Q: The target is a NinX family phage protein from Pseudomonas: MSETVEVNTCDLEGPALNWAVAFAENEQGLNIVKRWRMVALHNALYVPSSDWSQGGPLITKYLIEFAVEHARTICAYLCDENGMNISGCSYGDTHLIAACRAIVTARLGETVNVPAELIK

The starting minibinder is: GSAERAEAYRKLLLEKASTEDVLIIANYFYIKEKGGKTVAEYYGKPEESFTKEELINILIEYGSQFDKEFEELMEKAKNN

Predicted structure:
Amino acid sequence: MSETVEVNTCDLEGPALNWAVAFAENEQGLNIVKRWRMVALHNALYVPSSDWSQGGPLITKYLIEFAVEHARTICAYLCDENGMNISGCSYGDTHLIAACRAIVTARLGETVNVPAELIK
Amino acid sequence: GSAERAEAYRKLLLEKASTEDVLIIANYFYIKEKGGKTVAEYYGKPEESFTKEELINILIEYGSQFDKEFEELMEKAKNN
Repeated sequence: MSETVEVNTCDLEGPALNWAVAFAENEQGLNIVKRWRMVALHNALYVPSSDWSQGGPLITKYLIEFAVEHARTICAYLCDENGMNISGCSYGDTHLIAACRAIVTARLGETVNVPAELIK
Repeated sequence: GSAERAEAYRKLLLEKASTEDVLIIANYFYIKEKGGKTVAEYYGKPEESFTKEELINILIEYGSQFDKEFEELMEKAKNN
């Protein structure tokens, strides 16, 4: 891990968001492909913020609920076992983006140090 | 046509991707399309035994149908 950039969690998108989810999940086999700005787990592309097959299990794991806000913005928040909102809203243009931001906020906080190669 | 697009993507991968890059992309599509199997699992070969050209051929053969995710990855790579 070389250089990092501090980013607000609410601004994470694309590869930076996918990396942040993998980092928050403490995933083994996490790899960054600089040239292609890809995040991989065990030599396979990791895109939970855009692939339901990867993001869906996270929604289940964190008991995530959603609300559609003004202008079709999606709010996502984590719940406890009793269905109580424990995280406050995280926003995104899609359910998966909002959910991933909610997870990263809950696990890593409102800012994240992201490898610089994933920002551009 | 689709043959011209496939050739453009082949050239892009040859120029800008390492063997590992192509493997990562190919594995993603194989896991989705081939019952959860990586390329190595599907072909019954060690992962490190694939040449870059073999992996590109494998990926382009699937990408010749040009699903949206594949095209988005290629377009992002073009701009890097």

Where do they meet?

A: Along the target's stretch from Val33 to Gln54. Binder helices 1, 2 and 5 surround target Trp36, and helix 2 also lies against target Met38 and the loop carrying Asn43, Ala44, Leu45 and Val47. All structures and outcomes here are computed, not measured.

Q: Binder Ile24 rests on target Met38, Ala40 and Asn43 through Leu45, and binder Tyr28 on Leu45 and Val47. If I introduce I24W and Y28L, does binding go down?

A: Yes, predicted binding drops sharply, and no reliable pose emerges. Tryptophan may crowd the loop, or leucine may cover too little of it.

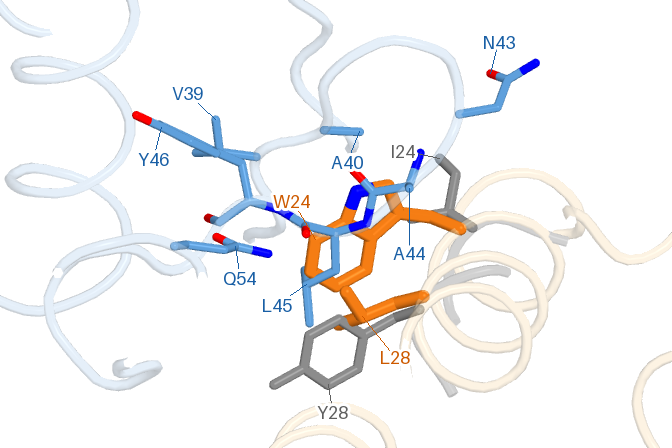
I24W and Y28L overlaid on the earlier pose near target Asn43, Ala44 and Leu45, with old side chains gray, new ones orange and target residues blue. In every panel, a dashed line is a polar contact in that particular model; the text follows the consensus of the predictions, so the two can differ.

Q: Binder Leu73 only grazes target Trp36 and Leu45. Is L73F, with I24E at that same isoleucine, a gain, a loss or neutral?

A: A large predicted loss, with the binder's placement uncertain. Burying glutamate's charge against a largely nonpolar patch is a plausible cost.

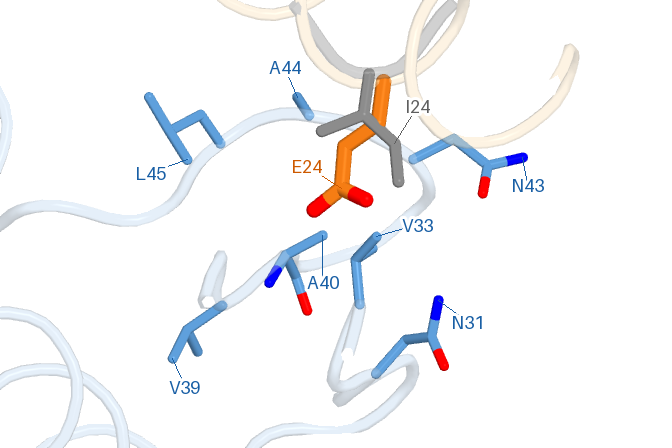
I24E overlaid on the earlier pose near target Ala40, Asn43 and Leu45.

Q: Binder Ala17, in a loop, touches target Trp36. Is the candidate with A17E and L73Y worse at binding than the running best?

A: Yes, it is predicted to be worse, and its contacts are unresolved. Both mutations add bulk and polarity near Trp36, where room may be limited.

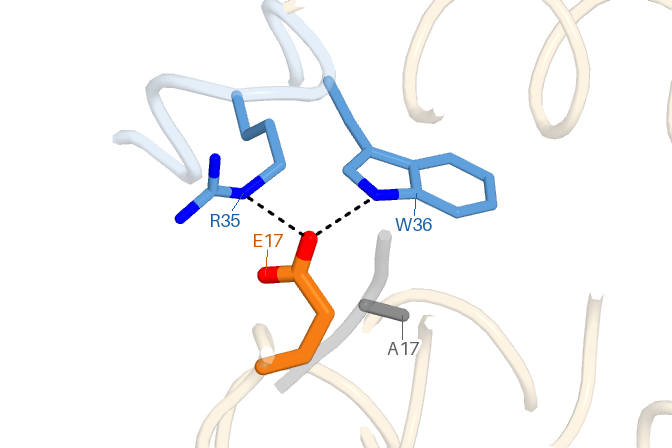
A17E beside target Arg35 and Trp36.

Q: Binder Lys16, in helix 1, has backbone hydrogen bonding with target Arg35 and Trp36. Does K16F with L73I weaken binding?

A: No, it greatly strengthens predicted binding, and this becomes the running best. Phe16 lies against Arg35, while Ile73 contacts target Met38 and makes a backbone hydrogen bond to Trp36. Binder Ala77 gains a backbone hydrogen bond to Arg35, though binder Ile25 loses Met38. An aromatic face probably suits arginine better than another positive charge does, but either mutation could be responsible.

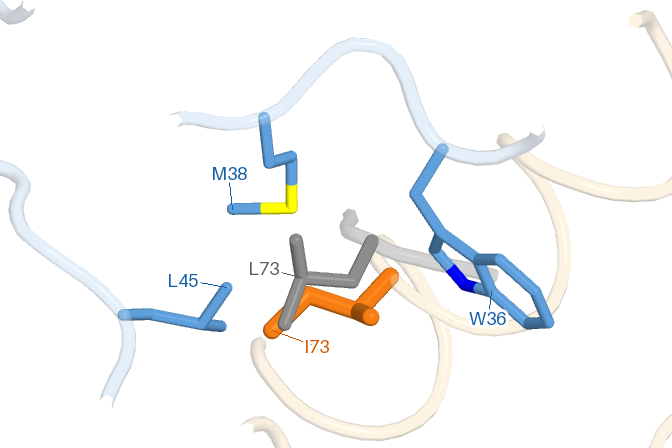
L73I among target Trp36, Met38 and Leu45.

Q: Binder Ser18, in a loop, has no lasting target contact, and Lys76 in helix 5 just brushes target Pro15 and Trp36 through Met38. What do S18P and K76F do to affinity?

A: They lower predicted affinity substantially. There is no dependable pose to explain it, though proline could restrict the loop leading into helix 2.

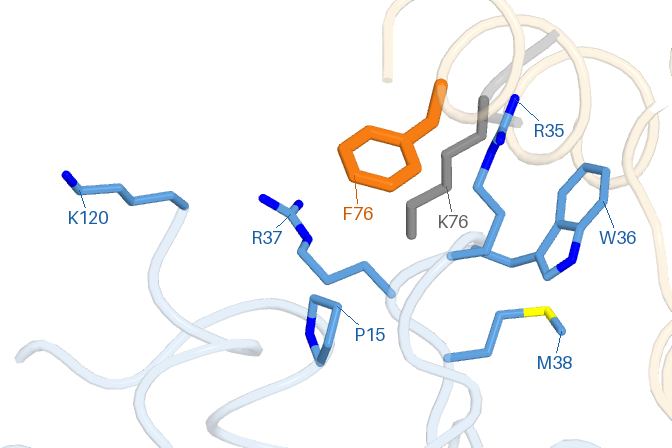
K76F near target Pro15, Trp36, Arg37 and Met38.

Q: Take binder Tyr28, on target Leu45 and Val47, and the loosely placed Lys76. Should Y28W with K76F count as a downgrade?

A: No, a predicted upgrade, and both join K16F and L73I in the running best. Trp28 keeps tyrosine's packing partners and adds a hydrogen bond to target Asp51, while Phe76 settles against target Trp36 and Arg37. Indole offers both a broad surface and a hydrogen bond donor, which seems to suit that loop. Since K76F is compatible with improvement, S18P becomes the likelier culprit in the previous candidate.

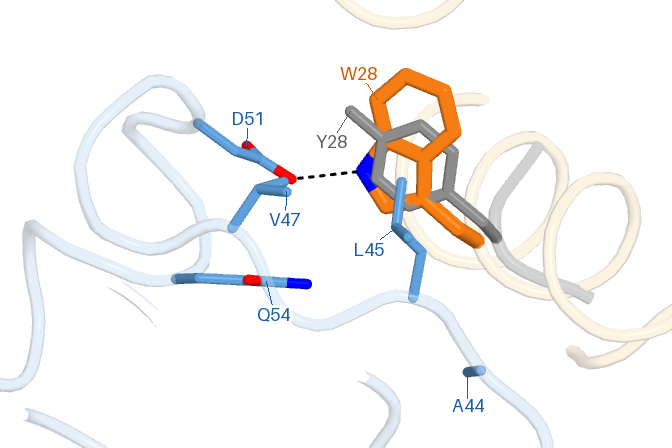
Y28W beside target Leu45, Val47 and Asp51.

Q: Binder Glu61, in helix 4, makes no consistent target contact. If I introduce E61D and undo that new phenylalanine with F76K, does binding go down?

A: Yes, it falls steeply in the prediction. Asp61 stays off the target, Lys76 only skims target Pro15, and binder Ala77 loses its bond to Arg35. Lost aromatic packing is the likely cause, although E61D could affect the fold.

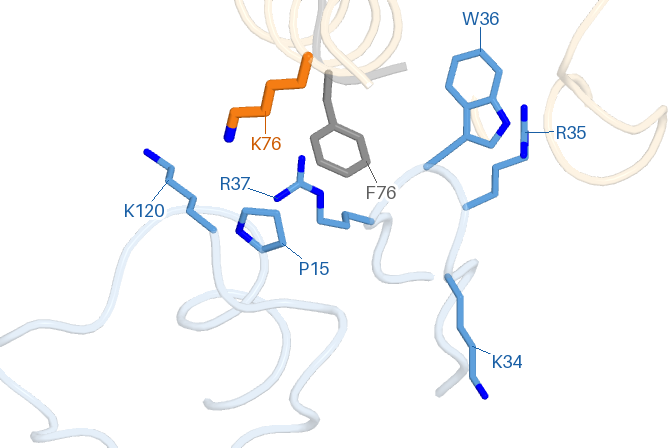
F76K near target Pro15, Arg35, Trp36 and Arg37.

Q: Binder Phe16 now lies against target Arg35 and Trp36, while Ser18 remains unengaged. How would you label F16K with S18P: gain, loss or neutral?

A: A large predicted loss. Lys16 still touches Trp36 and makes a backbone hydrogen bond to Arg35, but brings its positive charge close to that arginine. Pro18 scarcely reaches Trp36, and binder Ala77 again loses its bond. Repulsion and a constrained loop may both contribute.

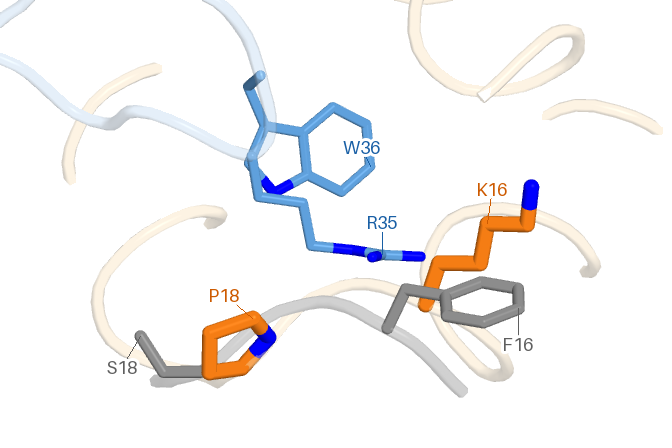
F16K and S18P beside target Arg35 and Trp36.

Q: Binder Leu13, a helical turn from Phe16, also leans on target Trp36. Is L13V with F16Y worse than the running best?

A: Yes, far worse by prediction, with no trustworthy pose. Valine is shorter and less favorable in helices, and tyrosine's hydroxyl may lack a partner.

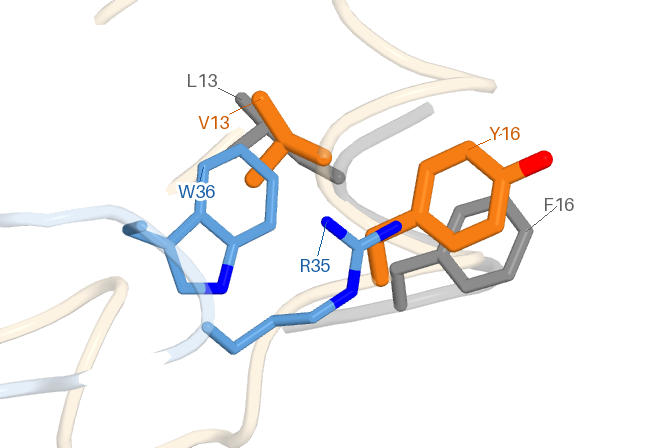
F16Y and L13V overlaid on the earlier pose near target Arg35 and Trp36.

Q: Binder Asp21, in helix 2, touches and hydrogen bonds to target Trp36. Binder Glu69, in helix 5, contacts target Val47 and hydrogen bonds to Ser50. Does D21I with E69D weaken binding?

A: Yes, modelled binding weakens greatly, and the arrangement is uncertain. Isoleucine's side chain cannot hydrogen bond, and the shorter Asp69 may not reach Ser50.

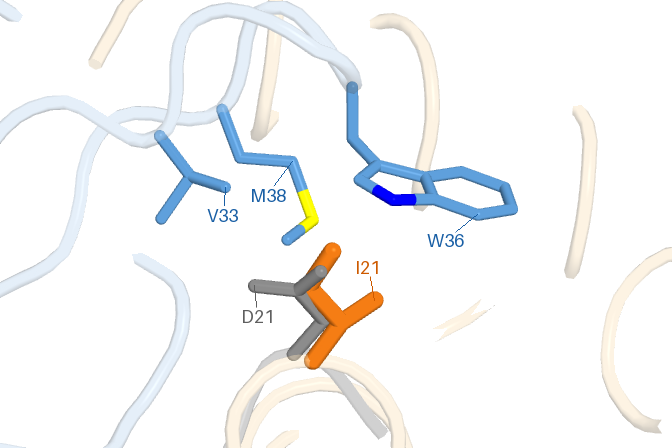
D21I overlaid on the earlier pose near target Val33, Trp36 and Met38.

Q: Binder Ile25, a turn beyond Asp21, sits against target Met38. Tell me what D21N with I25T does to affinity.

A: It lowers expected affinity sharply, leaving no clear pose. Asparagine may accept the bond from Trp36 less well, and threonine offers methionine less nonpolar surface.

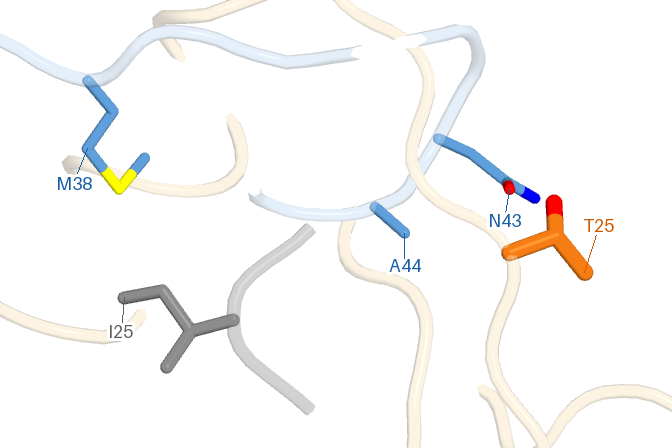
I25T overlaid on the earlier pose near target Met38, Asn43 and Ala44.

Q: Besides its packing, binder Ile24 now shares a backbone hydrogen bond with target Leu45. Binder Asn27 bonds to the backbone of target Asn43 and touches Ala44. Is I24A with N27H a downgrade?

A: Yes, a major predicted downgrade, without reliable contacts to inspect. Alanine probably leaves a gap, and histidine may not reproduce asparagine's bonding geometry.

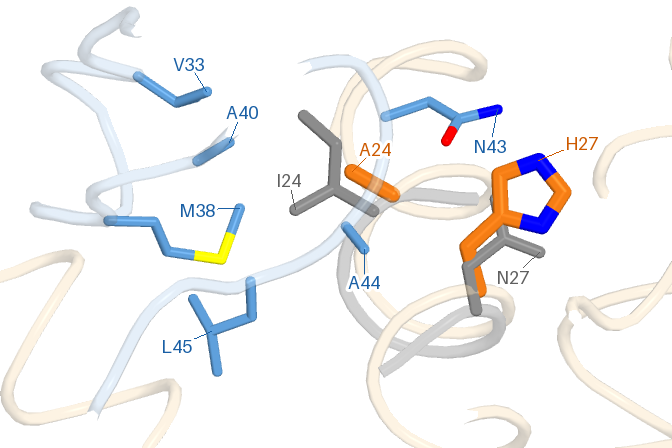
I24A and N27H overlaid on the earlier pose near target Met38, Asn43 and Leu45.

Q: Binder Asp21 and Phe76 both contact target Trp36. So if I introduce D21E and F76Q, does binding go down?

A: Yes, computed binding drops a long way, and the binder cannot be placed with confidence. Glutamate keeps the charge but may overshoot its partner, while glutamine gives up the aromatic face.

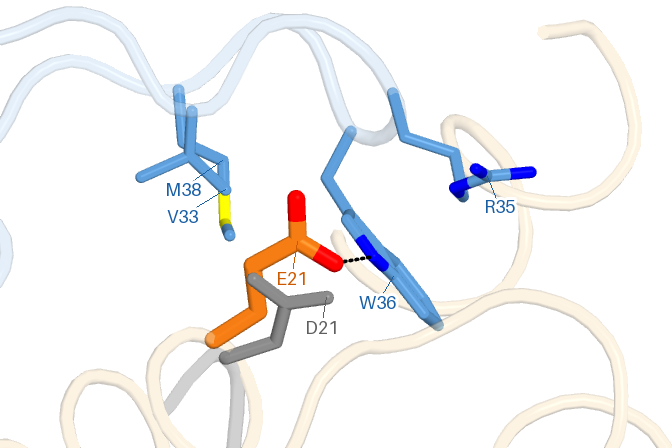
D21E near target Val33, Arg35, Trp36 and Met38.

Q: Binder Ile73 nestles among target Trp36, Met38 and Leu45, a turn from Phe76. Gain, loss or neutral for I73F with F76Q?

A: A heavy predicted loss. Phe73 keeps only Trp36, and Gln76 finds no stable partner. Binder Ile24 and Asn27 lose target Ala44, and the backbone bond to Leu45 disappears. The larger ring may push helix 2 off the loop, though its effect cannot be separated from losing Phe76.

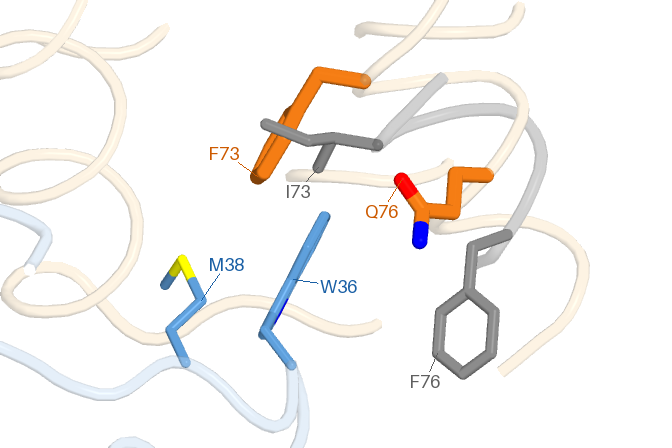
I73F and F76Q near target Trp36 and Met38, with the old binder overlaid on the new pose.

Q: Binder Phe16 covers target Arg35 and Trp36, and binder Trp28 spans Leu45, Val47 and Asp51. Is F16M with W28M worse at binding than the running best?

A: Yes, it is predicted to be worse, and the pose changes. Met16 makes a backbone hydrogen bond to Trp36, while Met28 moves to target Asn31, Ala40, His42 and Asn43. Flexible nonpolar chains apparently do not hold the arrangement that the rings do.

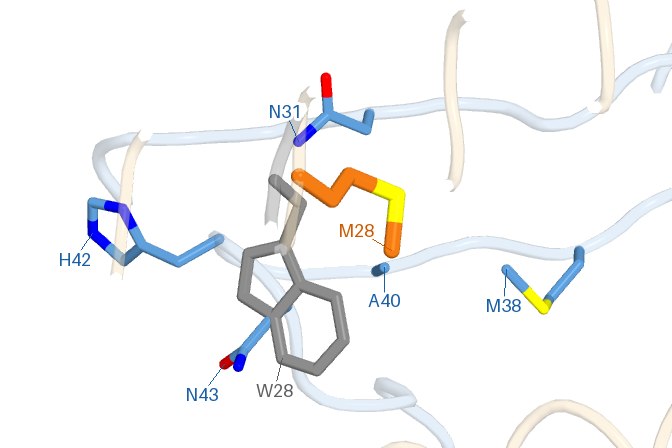
W28M near target Asn31, Ala40, His42 and Asn43, with the old binder overlaid on the new pose.

Q: Return to binder Asn27, on target Asn43 and Ala44, and binder Ile73, on Trp36, Met38 and Leu45. Does N27G with I73V weaken binding?

A: Yes, severely in the prediction, with no convincing pose. Glycine removes the bonding side chain and may loosen helix 2, while valine may underfill the space.

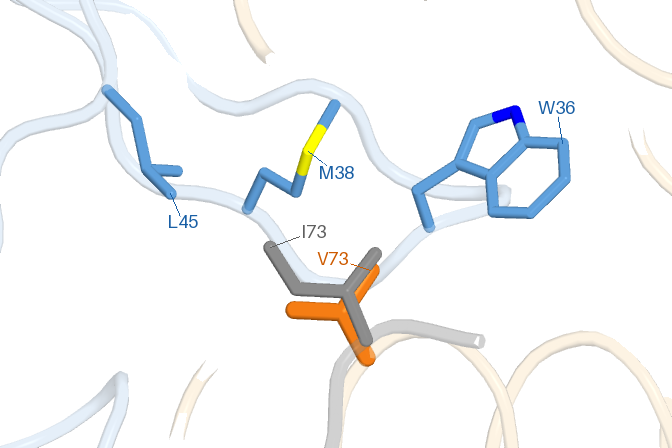
I73V among target Trp36, Met38 and Leu45.

Q: With binder Ile24 against the target loop and binder Glu69 at target Val47 and Ser50, should I24L with E69N be considered a downgrade?

A: Yes, a large predicted one, and the contacts cannot be resolved. Leucine has isoleucine's size but different branching, so shape may matter. Asparagine also lacks glutamate's reach and charge.

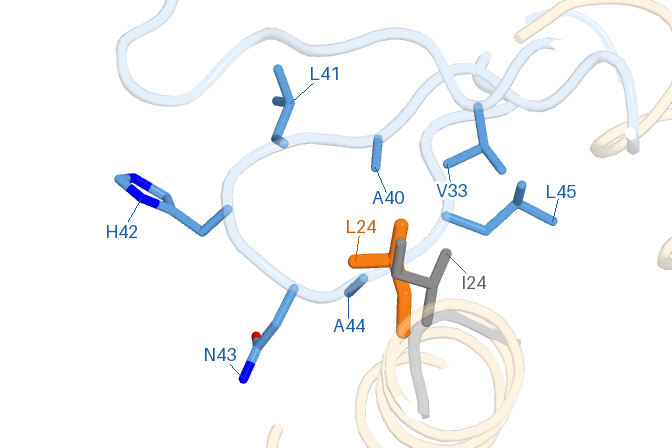
I24L overlaid on the earlier pose near target Ala40, Asn43, Ala44 and Leu45.

Q: Which design is best overall?

A: The one carrying K16F, Y28W, L73I and K76F. It is predicted to bind far better than the start, with a confidently modelled interface. Its sequence is: GSAERAEAYRKLLLEFASTEDVLIIANWFYIKEKGGKTVAEYYGKPEESFTKEELINILIEYGSQFDKEFEEIMEFAKNN

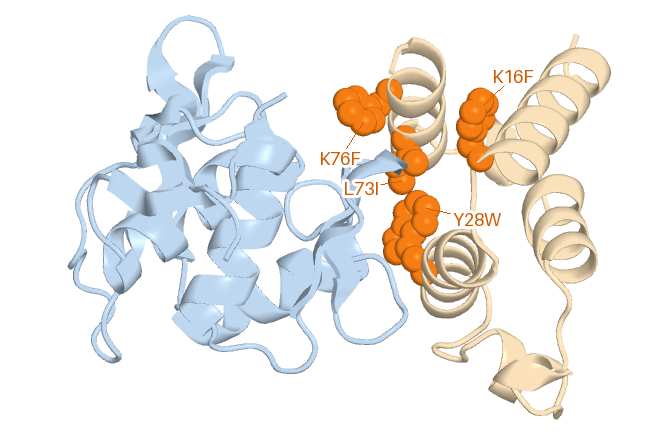
The final complex, with the target pale blue, the binder pale orange and side chains that differ from the start as orange spheres.

Q: What does this target want from a binder?

A: The predictions favor a nonpolar enclosure for target Trp36, built from binder Leu13, Phe16, Ala17, Ile73, Met74, Phe76 and Ala77, with Asp21 supplying a hydrogen bond. At binder positions 16 and 76, they favor phenylalanine against target Arg35 and Arg37.

Around target Met38 and the following loop, they favor isoleucine at binder positions 24, 25 and 73, bordered by hydrogen bonds: binder Asn27 and Glu47 to target Asn43, Trp28 to target Asp51, and Glu69 to target Ser50.

They disfavor candidates with lysine beside those arginines, proline at 18, aromatic bulk at 73, or replacements for Asp21 and Ile24, even conservative ones. Because the mutations come in pairs, each single-position preference remains an inference.